A helix-borne tryptophan, flanked by acidic and basic side chains, marked the binding site on the target, a HEAT repeat domain-containing protein from Acinetobacter. The site extended to a hydrophobic stretch near the target's N terminus, and the binder was a 79-residue minibinder with two helices joined by a loop.

Target sequence: MRNLLNKVKKLFGFKSMSQKMEQGNPYLKIDESKTTQEQCERLLLLEHEDHIEIIWDLQMRKDPYAIPYIKRAIFLKPHLAYLTSEEDSTYFKRCLWVLQEIGTVEAINLIEEYTHSDKEELAEQARYRIYRINGGT

Starting binder sequence: SEAREAMIKALEELHAVIVKMKEEKEASVEELLELIKDKDDSKEADFFHHLEVKDLRKQIVYTKEKLADYVVEIEKLKQ

All structures and effects on binding described here were inferred by computation, and none was measured. In the starting model, binder F47 lay against that tryptophan, target W56. Each design was made by replacing binder residues in the best design so far, initially the starting sequence, and was compared with it.

Design 1 combined D to P at position 41 with R to V at position 57 and was predicted to weaken binding. Binder D41, in the loop, had formed salt bridges with target R129 and R132, and R57, on the second helix, had paired with target E87. The variant could not be placed reliably, but losing either charge was a plausible cause.

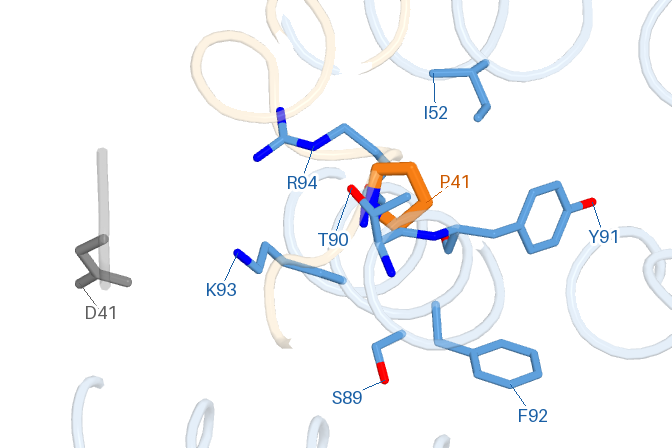
D to P at position 41, overlaid on the earlier pose near target T90, K93 and R94, with the old side chain gray, the new one orange and target residues blue. Each close-up shows one of several predicted models, with close polar atoms joined by dashes; a bond that most other predictions lack is treated as absent in the text.

The predicted effect was also negative for design 2, D to V at position 41 with Q to I at position 59. Valine could not retain the loop's salt bridges, and isoleucine put a branched side chain where binder Q59 had rested against target F14. The new contacts were uncertain, and neither replacement was isolated.

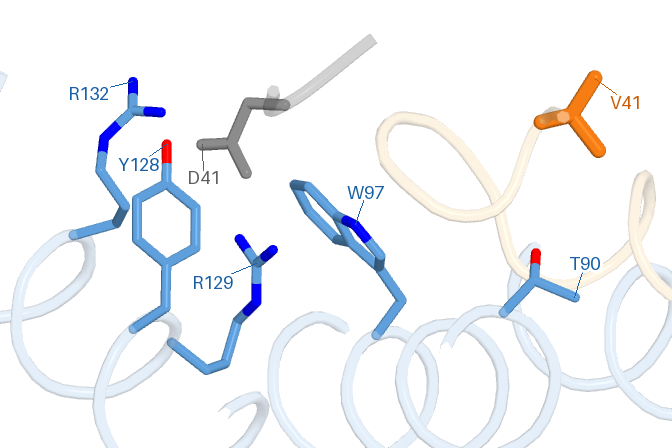
D to V at position 41, overlaid on the earlier pose near target R129 and R132.

Design 3, R to I at position 57 alone, was predicted to weaken binding. No dependable pose emerged, but isoleucine cannot form the arginine's salt bridge with target E87, which suggested that this acidic loop favored a positive partner.

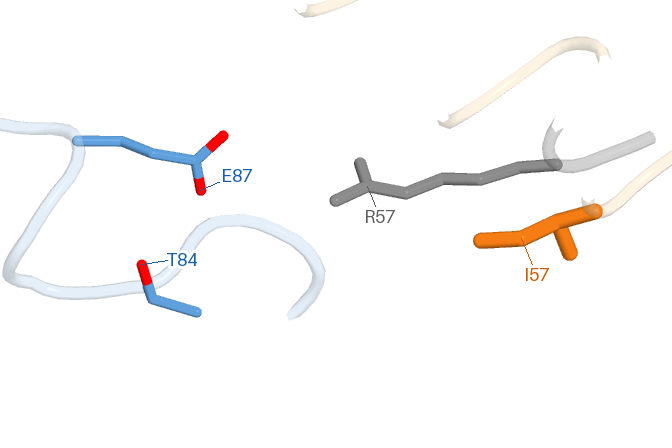
R to I at position 57, with target T84 and E87.

In design 4, E to V at position 44 and F to V at position 47 had a negative predicted effect. Binder E44 had touched target W56, while F47 had nestled among target Y27, I52, E53 and W56. Valine was probably too small to fill the ring's place, although the geometry was unresolved and either replacement could have contributed.

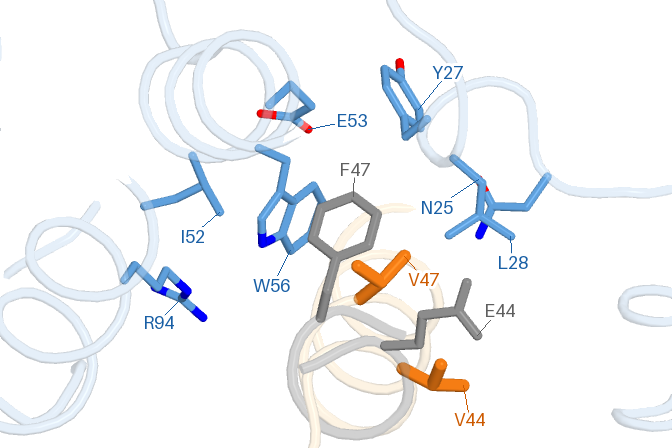
F to V at position 47 and E to V at position 44, with target Y27, I52 and W56.

Weaker binding was predicted for design 5, L to P at position 14. Binder L14 had made a hydrophobic contact with target V8 from the first helix. Proline lacks the backbone hydrogen that a helix needs, so it may have distorted this segment, though its placement was uncertain.

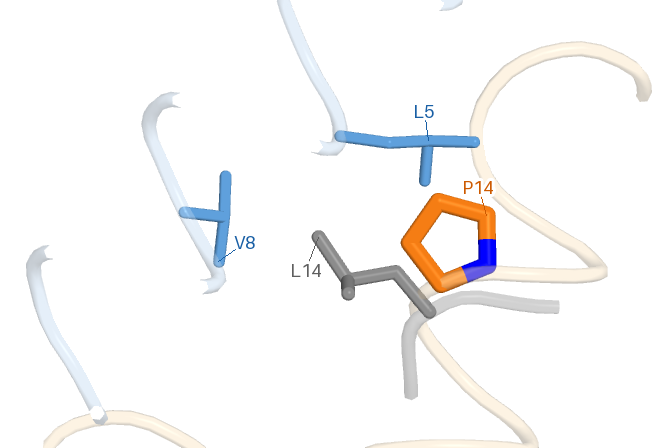
L to P at position 14, overlaid on the earlier pose near target L5 and V8.

Design 6, L to V at position 11 with Y to L at position 70, left predicted binding about the same and was not kept. Binder position 11 had no stable target contact with either side chain, and Y70 had only grazed target F12, which leucine did not. New contacts elsewhere with target M1, L4 and S89 may have offset one lost with target F14.

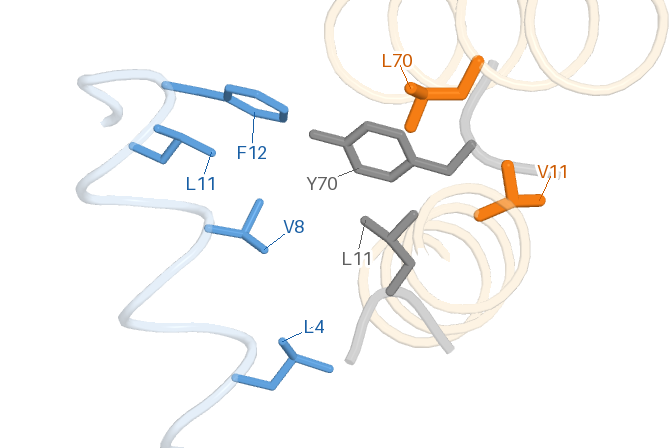
Y to L at position 70 and L to V at position 11, with target V8 and F12.

Design 7 paired K to Y at position 39 with K to N at position 54, and the predicted effect was negative. Binder K39 had only skimmed target K93 and Y128, whereas K54 had formed salt bridges with target D50 and E53 and a hydrogen bond to the backbone of target E49. The pose was unclear, but a short, neutral asparagine seemed poorly suited to that acidic cluster.

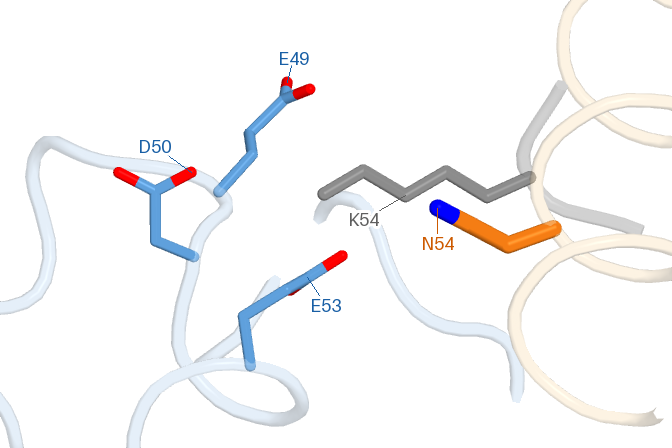
K to N at position 54, with target E49, D50 and E53.

E to S at position 52, in design 8, was predicted to weaken binding. Binder E52 had leaned against target M17. Serine offers less surface and favors helices less, and either property might have mattered, though no reliable model distinguished them.

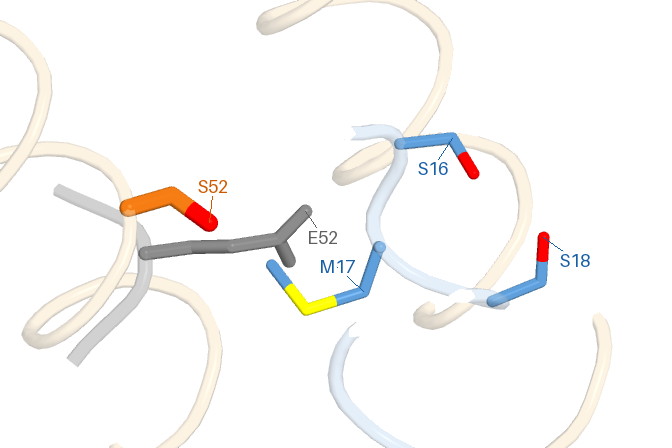
E to S at position 52, with target S16, M17 and S18.

For design 9, F to H at position 47 with R to H at position 57, the predicted effect was negative. Histidine is more polar than the phenylalanine that had sat against target Y27, I52 and W56 and, being mostly uncharged, is a poor substitute for arginine beside target E87. Both explanations remained inferences, since the complex was poorly defined.

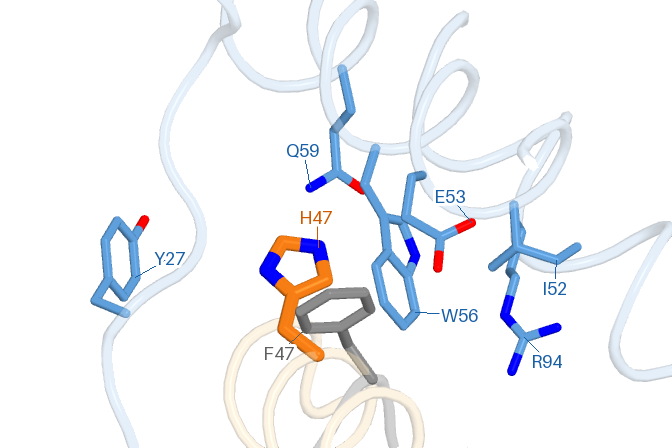
F to H at position 47, with target Y27, I52, E53 and W56.

Design 10 carried K to F at position 39 and F to W at position 48 and was predicted to weaken binding. Binder K39 had been peripheral, while F48 had contacted target M21 and N25. The larger indole may have crowded that surface, but the variant had no trustworthy pose and neither replacement was tested alone.

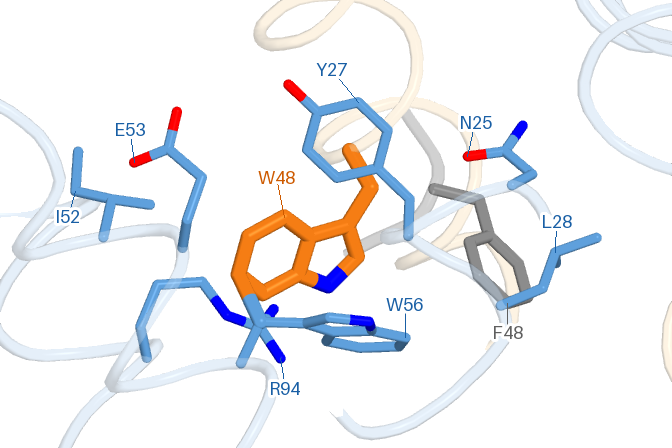
F to W at position 48, with target N25, Y27 and W56.

Design 11, K to Y at position 39 alone, made little difference to predicted binding and was set aside. The lysine's contacts with target K93 and Y128 had been marginal, and the tyrosine's could not be established. This result pointed to the loss of binder K54 as the likelier cost in design 7.

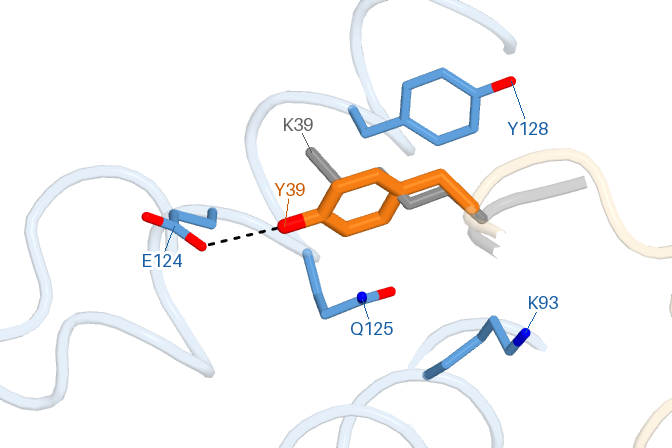
K to Y at position 39, with target K93 and Y128.

In design 12, A to V at position 10 and D to E at position 55 were predicted to strengthen binding, and both were carried forward. Binder V10 just reached target M1 and L4, where alanine had made no lasting contact. Binder E55 kept the aspartate's contact with target M17 and salt bridge with target K20, and its longer chain also lay along that lysine. Elsewhere, binder L33 and K37 met target E86, and binder E52 gained a hydrogen bond to the backbone of target M17. Extra reach may have helped, but neither replacement could be credited alone.

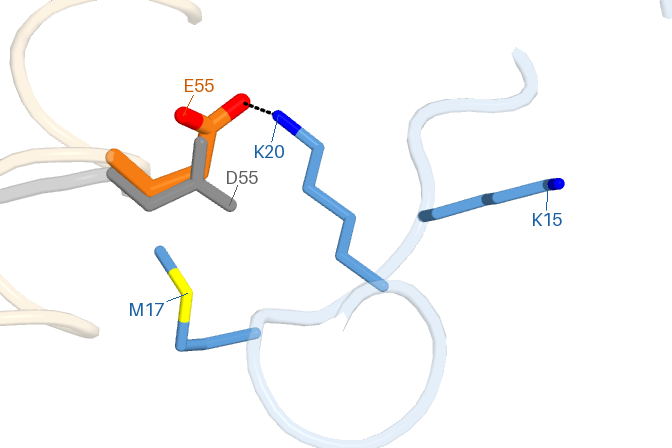
D to E at position 55, with target K15, M17 and K20.

Design 13, D to I at position 46 with H to L at position 50, was predicted to weaken binding greatly. In the best design so far, binder D46 formed salt bridges with target K93 and R94 and a hydrogen bond with target T90, while binder H50 touched target I52 and hydrogen-bonded to target E53. The variant's pose was uncertain, but hydrocarbon side chains would probably have left those polar groups without partners.

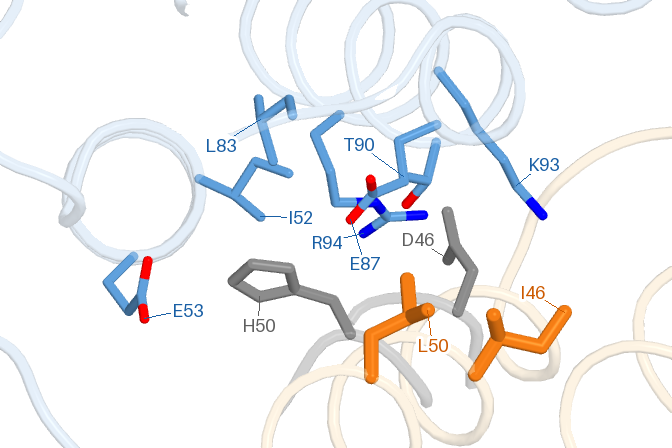
D to I at position 46 and H to L at position 50, overlaid on the earlier pose near target E53, K93 and R94.

Y to I at position 70 had a large positive predicted effect, making design 14 the best design so far. Neither side chain held a steady contact with the target. Binder I36 gained a backbone hydrogen bond to target K93 as binder D40 lost one, binder K39 and K43 settled against target Y128 and Q59, respectively, and packing against target E86 was lost. These distant shifts did not clearly explain so large an effect, and leucine here had brought no gain as part of design 6.

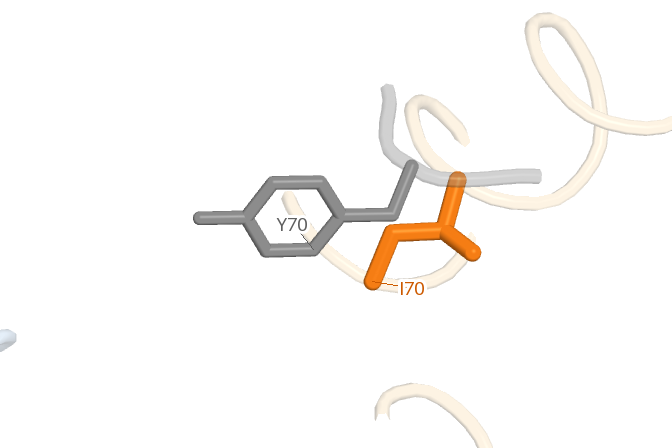
Y to I at position 70, with no target residue near enough to be drawn.

Design 15 joined D to I at position 41 with K to V at position 66 and was predicted to strengthen binding, so both were retained. Binder V66 lay against target K7 and L11, whereas the lysine had contacted target F12, and nearby binder Y62 gained a hydrogen bond to the backbone of target K7. A compact nonpolar side chain plausibly suited this helix face, although its share was not isolated. Binder D41 had by then only brushed target W97, and I41 lightly touched target K93 and W97. Unlike in designs 1 and 2, replacing the aspartate therefore cost no salt bridges.

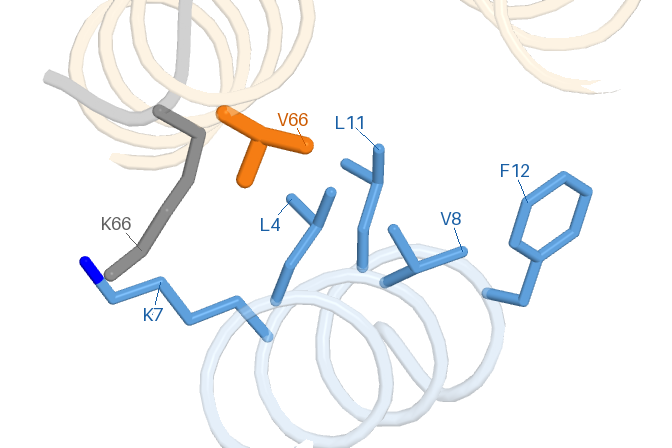
K to V at position 66, with target K7, L11 and F12.

Predicted binding was essentially unchanged in design 16, D to E at position 40 with Y to F at position 62, which was not adopted. Binder E40 lost the aspartate's hydrogen bond to target Y128 and salt bridge with target R132. Binder F62 lost the tyrosine's hydrogen bond but still covered target K7, K10, L11 and F14, suggesting that the ring mattered more than its hydroxyl.

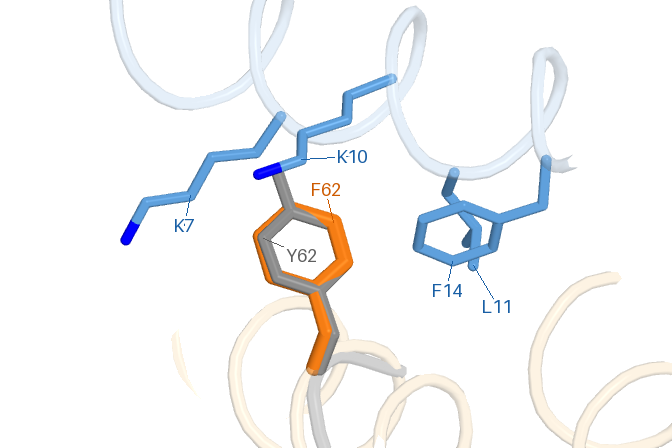
Y to F at position 62, with target K7, K10, L11 and F14.

Design 17, I to M at position 36 with F to M at position 48, had a neutral predicted effect and was not kept. Binder M36 preserved the backbone hydrogen bond to target K93 but no longer touched target T90. At binder position 48, contact moved from target M17 and S18 to target M21, while binder E52 gained contacts with target S16 and the backbone of target M17.

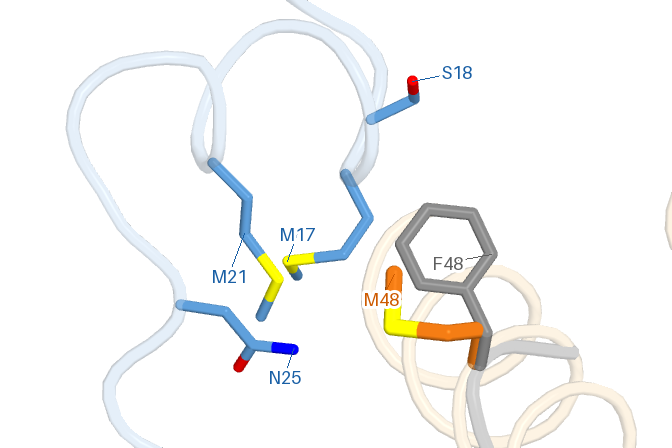
F to M at position 48, with target M17, S18 and M21.

On its own, in design 18, F to M at position 48 likewise left predicted binding about level and was not retained. The same contact shifts recurred at binder positions 48 and 52. Flexible methionine apparently served as well as phenylalanine on this methionine-rich part of the target.

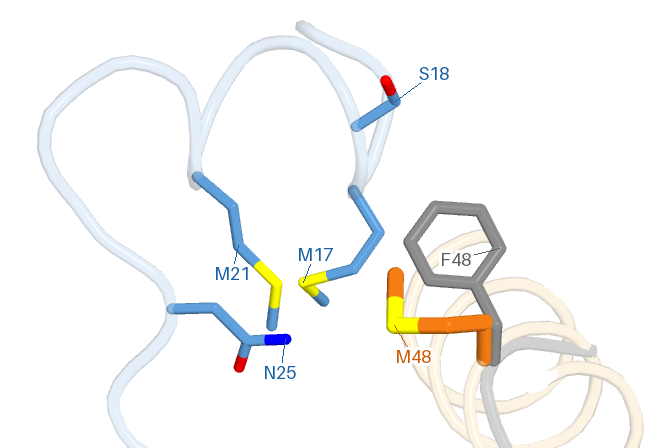
F to M at position 48 alone, with target M17, M21 and N25.

Design 19 combined E to K at position 44 with E to D at position 55, gave no appreciable predicted change, and was not carried forward. Binder position 44 only grazed target W56 with either charge. Binder D55 still met target M17 and paired with target K20, although binder Q59 lost its hydrogen bond to the backbone of target K15. Either acid thus seemed adequate here, a caution against crediting design 12 to glutamate alone.

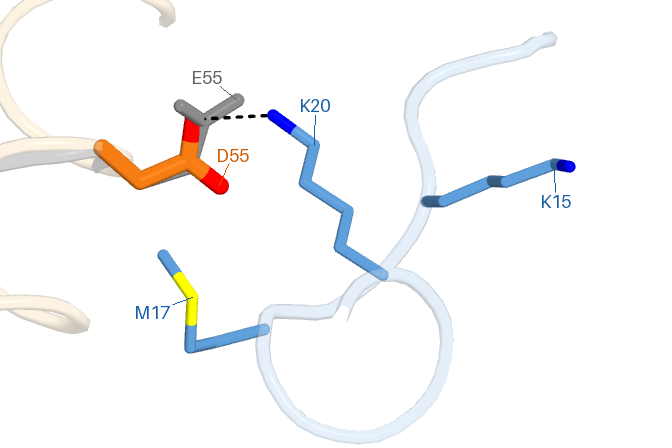
E to D at position 55, with target K15, M17 and K20.

The best design overall was design 15, which had a confidently modelled interface and was predicted to bind far more strongly than the start. It differed from the start in carrying V10, I41, E55, V66 and I70.

Final binder sequence: SEAREAMIKVLEELHAVIVKMKEEKEASVEELLELIKDKDISKEADFFHHLEVKELRKQIVYTKEVLADIVVEIEKLKQ

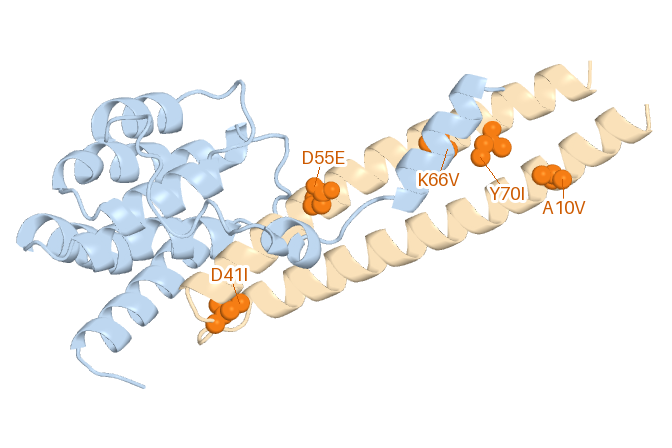
The final complex, with the target pale blue, the binder pale orange and side chains that differ from the start as orange spheres.

Taken together, the predictions favored a binder whose second helix matched the target's charges: an acid at position 46 for target K93 and R94, lysine at 54 for target D50 and E53, either acid at 55 for target K20, and arginine at 57 for target E87. They also favored phenylalanine at 47 against target Y27, I52 and W56, a hydrogen-bonding side chain at 50 for target E53, and glutamate at 52 beside target M17, though the evidence for positions 46, 47, 50 and 55 came only from paired replacements.

Along the target's N-terminal helix, the preferred surface was hydrophobic, with leucine at binder position 14, an aromatic ring at 62, valine at 66 and isoleucine at 70, which touched target L4 in the final model. Position 48 accepted phenylalanine or methionine. The predictions argued against proline in the first helix, against a small or polar residue at 47, tentatively against tryptophan at 48, and against exchanging salt-bridging side chains for nonpolar ones.